# Changing a Nanobody Against a Helix-Turn-Helix Domain Protein

The target is a helix-turn-helix domain protein from Eubacteriales, possibly shown here as a single domain.

Target: MKIKQDKRRFDFHDIGLAIKRAREASGMTQEQLAYIVDRAPRTIMYNENDGQHPSLNTFYQMVTMFDISVDQYFYPSKNKGTIP

Starting nanobody, numbered sequentially along the chain: QVQLQESGGGLVQAGGSLRLSCAASGTTEPPRYMGWYRQAPGKQREWVAGIFAGGILAYADFVKGRFTISRDNAKNTVFLQMNSLKPEDTAVYYCNRIPRSGWDTPTPWGKGTQVTVSS

The predicted pose of the binder on its target:
Amino acid sequence: MKIKQDKRRFDFHDIGLAIKRAREASGMTQEQLAYIVDRAPRTIMYNENDGQHPSLNTFYQMVTMFDISVDQYFYPSKNKGTIP
Amino acid sequence: QVQLQESGGGLVQAGGSLRLSCAASGTTEPPRYMGWYRQAPGKQREWVAGIFAGGILAYADFVKGRFTISRDNAKNTVFLQMNSLKPEDTAVYYCNRIPRSGWDTPTPWGKGTQVTVSS
């Protein structure tokens, strides 16, 4: 068998920081965001500060409400940042 | 440069209503976020309500269904309908917006509009 396991792990820290920046720019507290997505405030703190993965639905809610493009985190080669 | 102008404040008795408006100039693109804030004397500015992407509306807990945020994208204006006003709602009200360029591009605060609720 020549199939290898994919051992990659997604690093949530950058998206977590993007969510944190958006929440802070809006003026919303972690407690208020937690209420909106129906999670404990500690869960939001871990997602934002420690890169802990949210559930898929909570991830969807946060990135869509803050209009955070996830493409750059899954396909970083598309966002190399070379400016003509 | 984006500039914000709040209006619609005034003096009202408890139980009354006011409708605040916030006009943005210097841009024609819809923002990523629009929100209302308030600041009472000697206190920090606090978040009241916001319109997020996808049309998601959110309110601070103290609103308790009394306020409604809305927008008119054609006029680049956000509104706050305030009903059942209480003396503790007395504050200067400010709006803010975050442009599509990113959350890191703060819009300068406007002068705000005074809301005074007498008992």

Every structure and binding outcome below is computed, by modelling the interface and scoring it; none was measured.

## 1. Y33H, F52Y, A53D, D104G

Are Y to H at position 33, F to Y at 52, A to D at 53 and D to G at 104, made together, a neutral change as far as binding goes? No, the prediction is detrimental, by a wide margin over the starting design, which stays the best design so far. In that design, Y33 (CDR1) hydrogen-bonds to the backbone of the target's S26, and F52 (CDR2) lies against S26, M28, M65 and F66. A53 pairs backbone to backbone with M65 and touches D67, while D104 (CDR3) only grazes R21. The variant gets no reliable modelled pose. One likely contributor is D53, a negative charge placed near the target's negative D67.

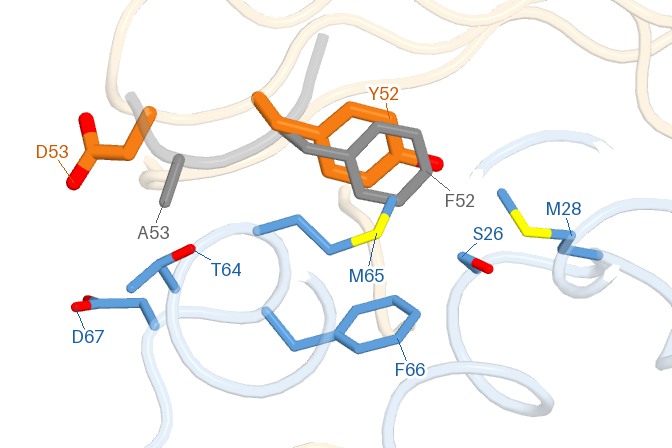
F52Y and A53D, laid onto the earlier design's pose, near target residues S26, M28, T64, M65, F66 and D67; old side chains are gray, new ones orange and target residues blue. Only one of the repeated predictions is pictured each time, with dashes for its possible hydrogen bonds; only those that persist from model to model count as bonds in the text.

## 2. F52D, D104S

If F to D at position 52 and D to S at 104 were made, would you call the result a stronger or weaker binder? Weaker, and by a large predicted margin, so neither substitution is kept. F52 sits on a largely greasy patch of the target formed by M28, M65 and F66, with S26 at its edge. D104 has only a slight contact with R21. No dependable pose emerges for the variant. A charged D probably suits that patch badly, though the pair doesn't show how much each substitution matters.

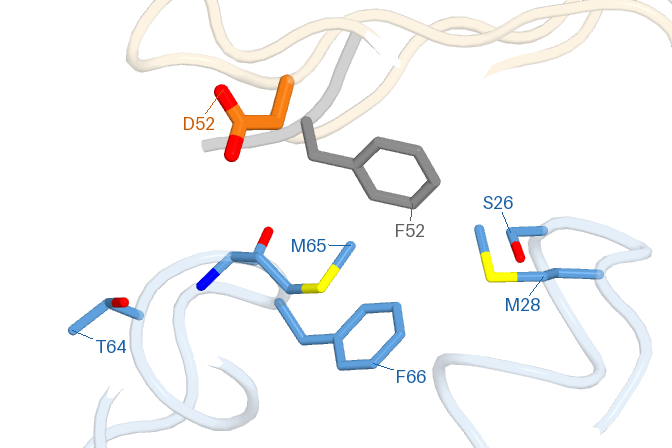
F52D, laid onto the earlier design's pose, with target residues S26, M28, T64, M65 and F66.

## 3. Y33G

Describe the binding consequence of the Y to G variant at position 33. Decline, according to the prediction, and the starting design remains the best. This substitution stands alone, so the loss belongs to position 33. The binder's Y33 rests on the target's S26 and hydrogen-bonds to its backbone. G has no side chain to do either job, which probably explains the drop, and the model finds no trustworthy placement for the variant.

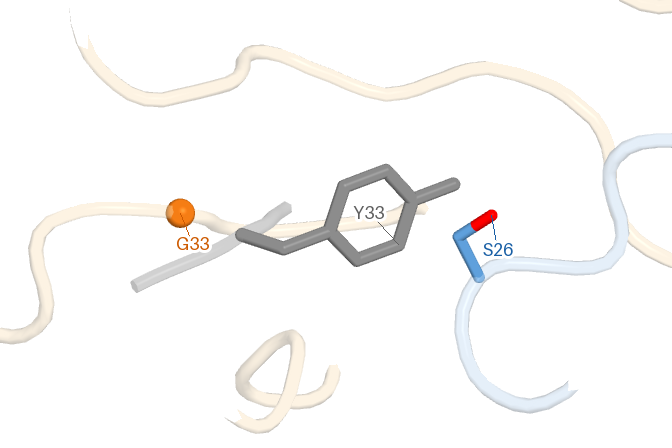
Y33G beside target residue S26.

## 4. Y33D, F52H, I56V, I98L

Choose one label for Y to D at position 33, F to H at 52, I to V at 56 and I to L at 98: beneficial, detrimental, or neutral. Detrimental, with a large predicted loss, and the best design so far is unchanged. Y33 and F52 give up the contacts already described. I56 (CDR2) lies against the target's M65, and I98 (CDR3) lightly touches A25. The new contacts can't be read, because the pose is unreliable. V and L are mild, greasy replacements, so the polar newcomers at 33 and 52 look the likelier culprits, but nothing here separates them.

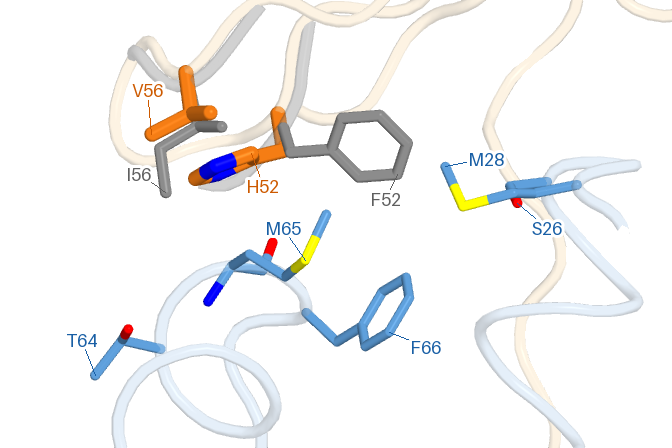
F52H and I56V, laid onto the earlier design's pose, with target residues S26, M28, T64, M65 and F66.

## 5. R32Y, Y33S, F52E, A53T

Hypothetically, would R to Y at position 32, Y to S at 33, F to E at 52 and A to T at 53 make this binder worse at binding the target or better? Worse, by a large predicted margin, so all four are dropped. R32 (CDR1) forms a salt bridge with the target's D67, and Y at that position can't carry the positive charge. E52 would also bring a negative charge to the greasy patch. Either could contribute, but with no confident model and four simultaneous substitutions, the blame can't be divided.

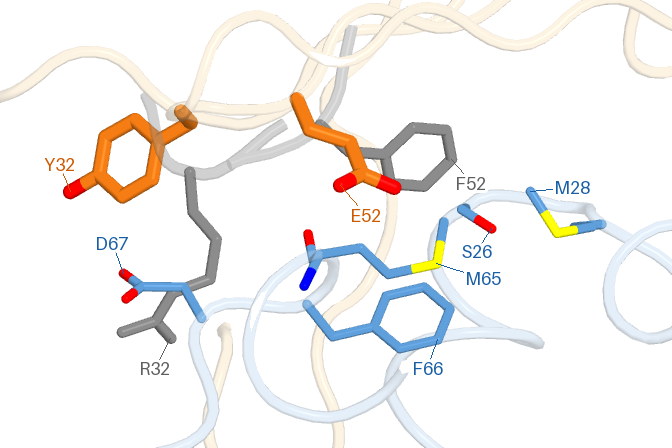
R32Y and F52E, laid onto the earlier design's pose, with target residues S26, M28, M65, F66 and D67.

## 6. Y33F, F52W, A53G, A58Y

Is the set Y to F at position 33, F to W at 52, A to G at 53 and A to Y at 58 a neutral change as far as binding goes? No, it is predicted to be strongly detrimental, and the starting design still leads. F33 keeps the aromatic ring but lacks the hydroxyl needed for a side-chain hydrogen bond to S26. A58 (CDR2) is a small residue against the target's I36, where Y is much bulkier. Lost polarity and added bulk are both plausible causes, but the model offers no settled pose to test them.

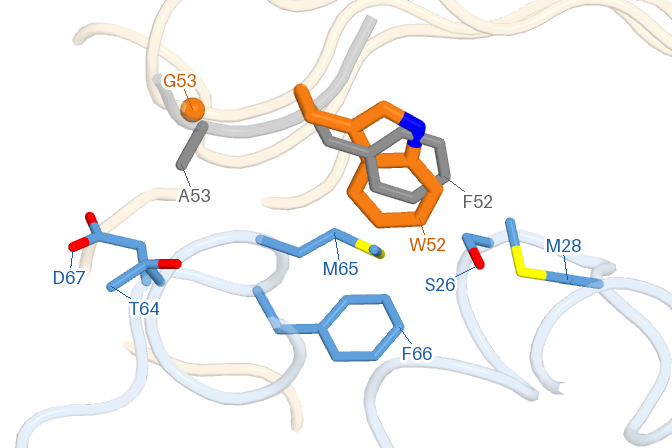
F52W and A53G with target residues S26, M28, T64, M65, F66 and D67.

## 7. Y33H, I56F, A58F, W103M

If Y to H at position 33, I to F at 56, A to F at 58 and W to M at 103 were made, would you call the result a stronger or weaker binder? Much weaker, the prediction says, and nothing is carried forward. W103 (CDR3) has the broadest reach of the four, lying against the target's A22, A25, S26 and F66 and hydrogen-bonding to the backbone of F66. M is greasy too, but it is not aromatic and can't make that side-chain hydrogen bond. This may be part of the loss; the variant's own pose is too uncertain to say.

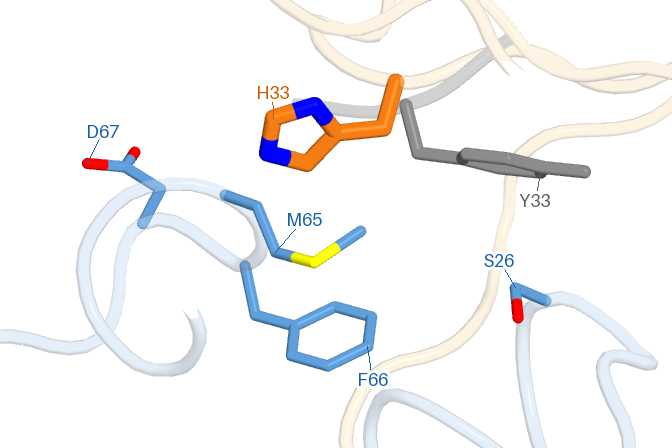
Y33H, laid onto the earlier design's pose, with target residues S26, M65, F66 and D67.

## 8. R32S, Y33T, A53I, I98M

Describe the binding consequence of the variant with R to S at position 32, Y to T at 33, A to I at 53 and I to M at 98. Decline, a steep one by prediction, leaving the starting design in place. S32 is uncharged, so it can't replace R32's salt bridge with the target's D67, and T33 is far smaller than the Y that rests on S26. These are reasonable suspects rather than proven causes, since the model yields no firm interface.

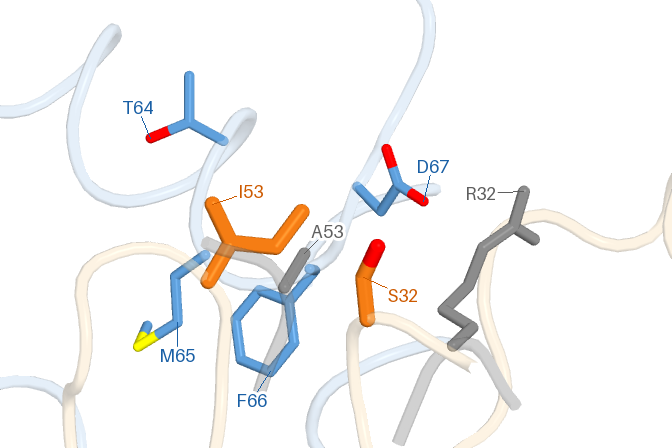
R32S and A53I with target residues T64, M65, F66 and D67.

## 9. T28V

Choose one label for T to V at position 28: beneficial, detrimental, or neutral. Neutral: the predicted binding is about the same, and the substitution is not carried forward. T28 is in CDR1 but has no steady contact with the target, and neither does V28. The two side chains are also similar in size. Trading a polar group for a greasy one probably matters little where the target isn't touched.

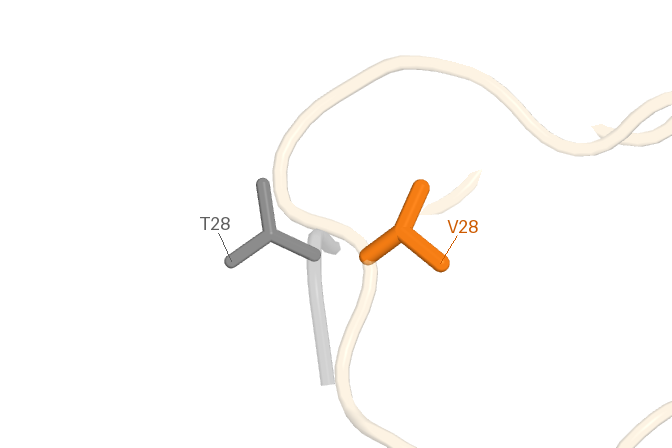
T28V, with no target residue close enough to be drawn.

## 10. E29S, Y33A, A53S, T107G

Hypothetically, would E to S at position 29, Y to A at 33, A to S at 53 and T to G at 107 make this binder worse at binding the target or better? Far worse, as predicted, so the starting design stays on top. E29 (CDR1) and T107 (CDR3) make no steady contact with the target. Y33 and A53 do, at S26 and at M65 and D67. A33 is too small to replace the tyrosine's reach, a probable cause, although no reliable pose confirms it.

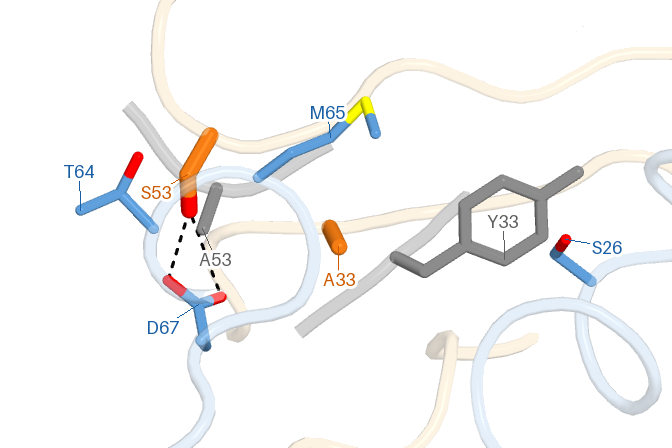
Y33A and A53S with target residues S26, T64, M65 and D67.

## 11. E29S, I56M, T105E, T107G

Are E to S at position 29, I to M at 56, T to E at 105 and T to G at 107 together a neutral change as far as binding goes? No, they are predicted to be beneficial, and all four are carried forward in a new best design. M56 lies against the target's M65 just as I56 did. Positions 29, 105 and 107 have no steady target contact before or after. The contacts therefore don't explain the gain, and no single substitution can claim it.

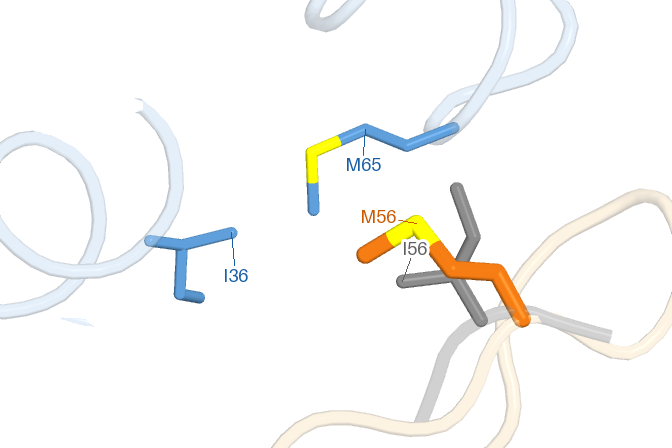
I56M with target residues I36 and M65.

## 12. Y33H

If Y to H at position 33 were made alone in this new best design, would you call the result a stronger or weaker binder? Weaker, by a large predicted margin, so Y33 stays. The tyrosine still rests on the target's S26 and hydrogen-bonds to its backbone. H is aromatic and polar too, but smaller, and may not fill the same role; the model gives it no dependable pose. With no other substitution present, the loss is tied to this position.

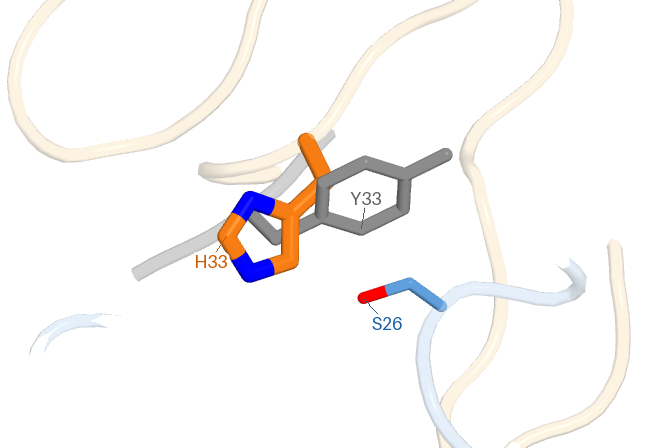
Y33H beside target residue S26.

## 13. F52K, I98M

Describe the binding consequence of the variant with F to K at position 52 and I to M at 98. Decline, and a large one by prediction, so the best design so far is kept. There, F52 lies against the target's M28, M65 and F66, and I98 against A25. K would put a positive charge among those greasy side chains, a likely problem. M98 remains greasy, but its share of the loss is unknown, and the variant's pose can't be trusted.

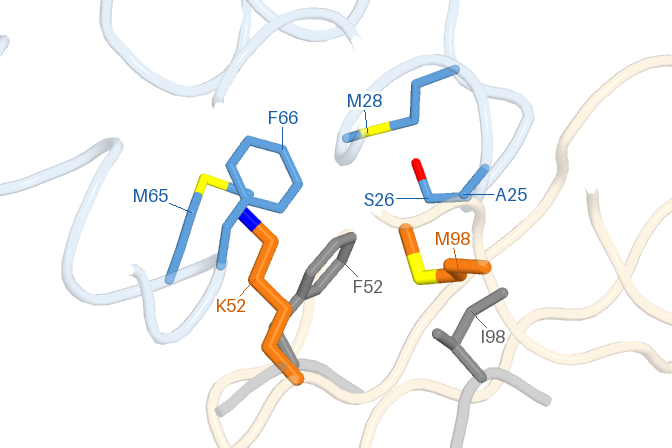
F52K and I98M, laid onto the earlier design's pose, with target residues A25, S26, M28, M65 and F66.

## 14. Y33K

Choose one label for Y to K at position 33: beneficial, detrimental, or neutral. Detrimental in the prediction, so K is not adopted. This time the model does supply a pose, and it has shifted. K33 gives up S26 and hydrogen-bonds to the backbone of the target's F66 instead. I98 moves from A25 to S26, P99 picks up A25, R32 no longer rests on D67, and W103 loses A22. One new hydrogen bond apparently doesn't make up for the tyrosine's contacts and the rearrangement around them.

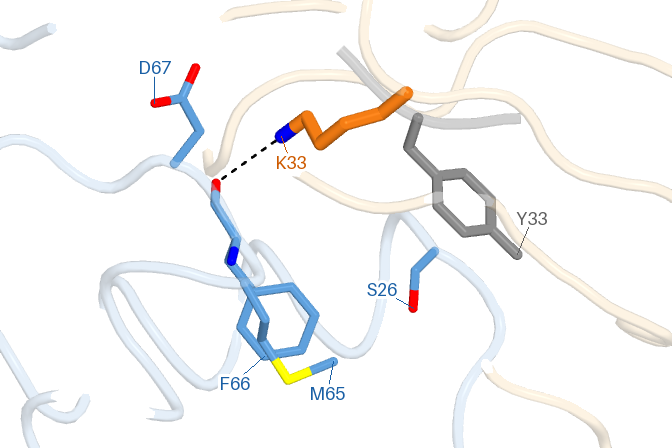
Y33K with target residues S26, M65, F66 and D67.

## 15. R32I, M56I

Hypothetically, would R to I at position 32 and M to I at 56 make this binder worse at binding the target or better? Neither: the prediction is about the same, and the pair is not carried forward. I32 still touches the target's D67 but, being uncharged, loses the salt bridge. I56 keeps M65 and adds I36, while W47 gains G27, F52 gains S26 and I98 loses A25. Gains may be offsetting losses, but the pair can't show which substitution does what.

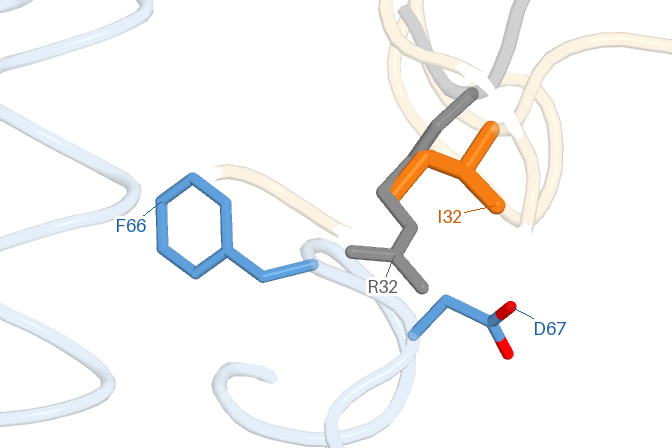
R32I with target residues F66 and D67.

## 16. P31A, Y33H, M56I, A58G

Is the combination of P to A at position 31, Y to H at 33, M to I at 56 and A to G at 58 a neutral change as far as binding goes? No, it is predicted to be highly detrimental, and the best design so far stands. P31 has no steady target contact, M56 meets M65, and A58 meets I36. Y33H alone was already predicted to be far worse, so it could account for this result, whatever the others add. No convincing pose is available.

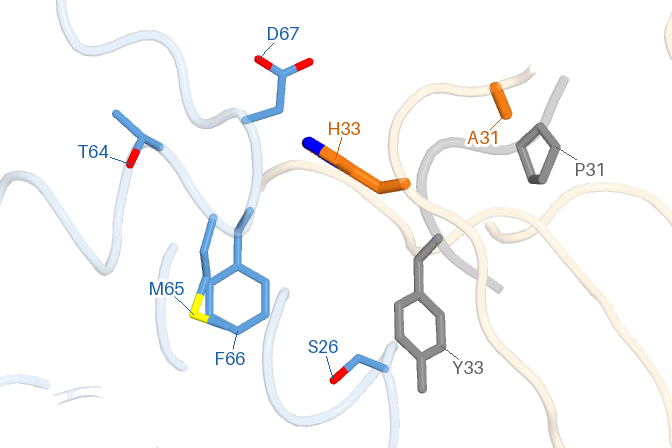
P31A and Y33H with target residues S26, T64, M65, F66 and D67.

## 17. G54Y, R100K

If G to Y at position 54 and R to K at 100 were made, would you call the result a stronger or weaker binder? Stronger, by prediction, and both are carried forward in a new best design. G54 (CDR2) touches nothing steadily, whereas Y54 rests on the target's T64 and D67 and hydrogen-bonds to D67. Position 100 (CDR3) keeps its positive charge and still makes no steady contact. W103 loses S26. The large, polar aromatic at 54 is the likely source of the gain, though R100K was not tested separately.

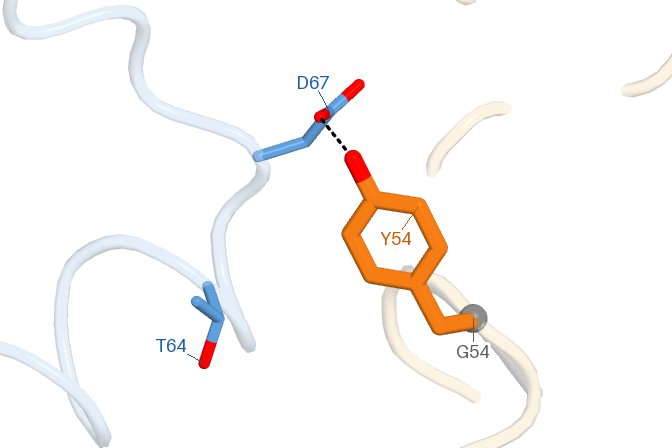
G54Y with target residues T64 and D67.

## 18. M56I

Describe the binding consequence of the M to I variant at position 56. Improvement, the prediction says, and I56 is carried forward. This restores the residue the starting design had. Both side chains are greasy and both lie against the target's M65, so the listed contacts don't explain the gain. Because the substitution is alone, the benefit does belong to it, at least in this design.

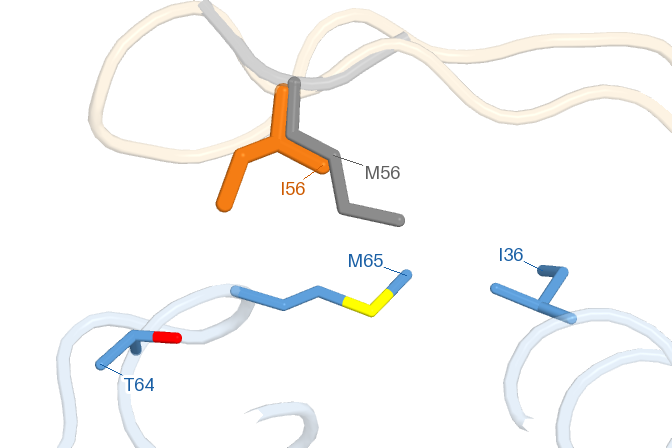
M56I with target residues I36, T64 and M65.

## The best design overall

The best design is this last variant. It differs from the start by E29S, G54Y, R100K, T105E and T107G, and its predicted binding is far better.

Final nanobody: QVQLQESGGGLVQAGGSLRLSCAASGTTSPPRYMGWYRQAPGKQREWVAGIFAYGILAYADFVKGRFTISRDNAKNTVFLQMNSLKPEDTAVYYCNRIPKSGWDEPGPWGKGTQVTVSS

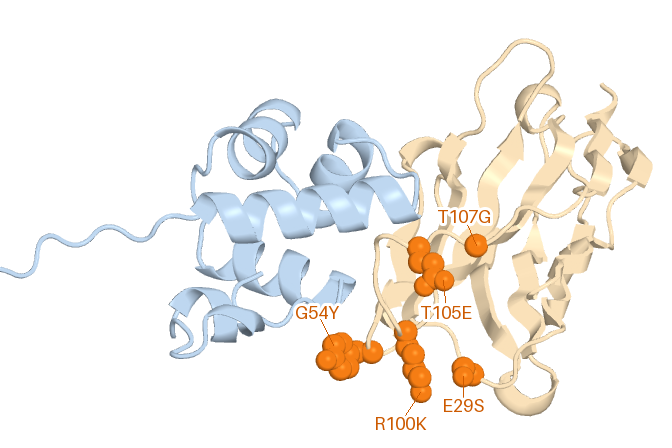
The whole final complex, with the target in pale blue, the binder in pale orange and the side chains that differ from the start as orange spheres.

## What this target wants from a binder

The predictions favor keeping Y33 against the target's S26. G, H and K each fell short there as single substitutions, so neither aromaticity nor hydrogen-bonding ability alone seems enough.

They also favor F52 on the greasy patch of M28, M65 and F66. Y, W, H, D, E and K all appeared in much weaker variants, but always with other substitutions, so the case is strong rather than proven. Charge is the clearest thing to avoid there.

A small A53 beside M65 and D67, a small A58 beside I36 and a broad aromatic W103 across A22, A25 and F66 are sensible to keep. Their replacements were only ever tried alongside a changed Y33, so their own importance remains open.

At position 56, a greasy side chain suits M65, with I favored over M in the final setting. At 54, a large polar aromatic that reaches T64 and D67 looks valuable. R32 offers D67 a matching charge, yet its loss was tolerated in one paired variant. Near D67, added negative charge is best avoided.

Finally, positions without steady contact can't be assumed irrelevant: T28V changed nothing, but a set made up mostly of such substitutions came with a predicted gain that the contacts don't explain.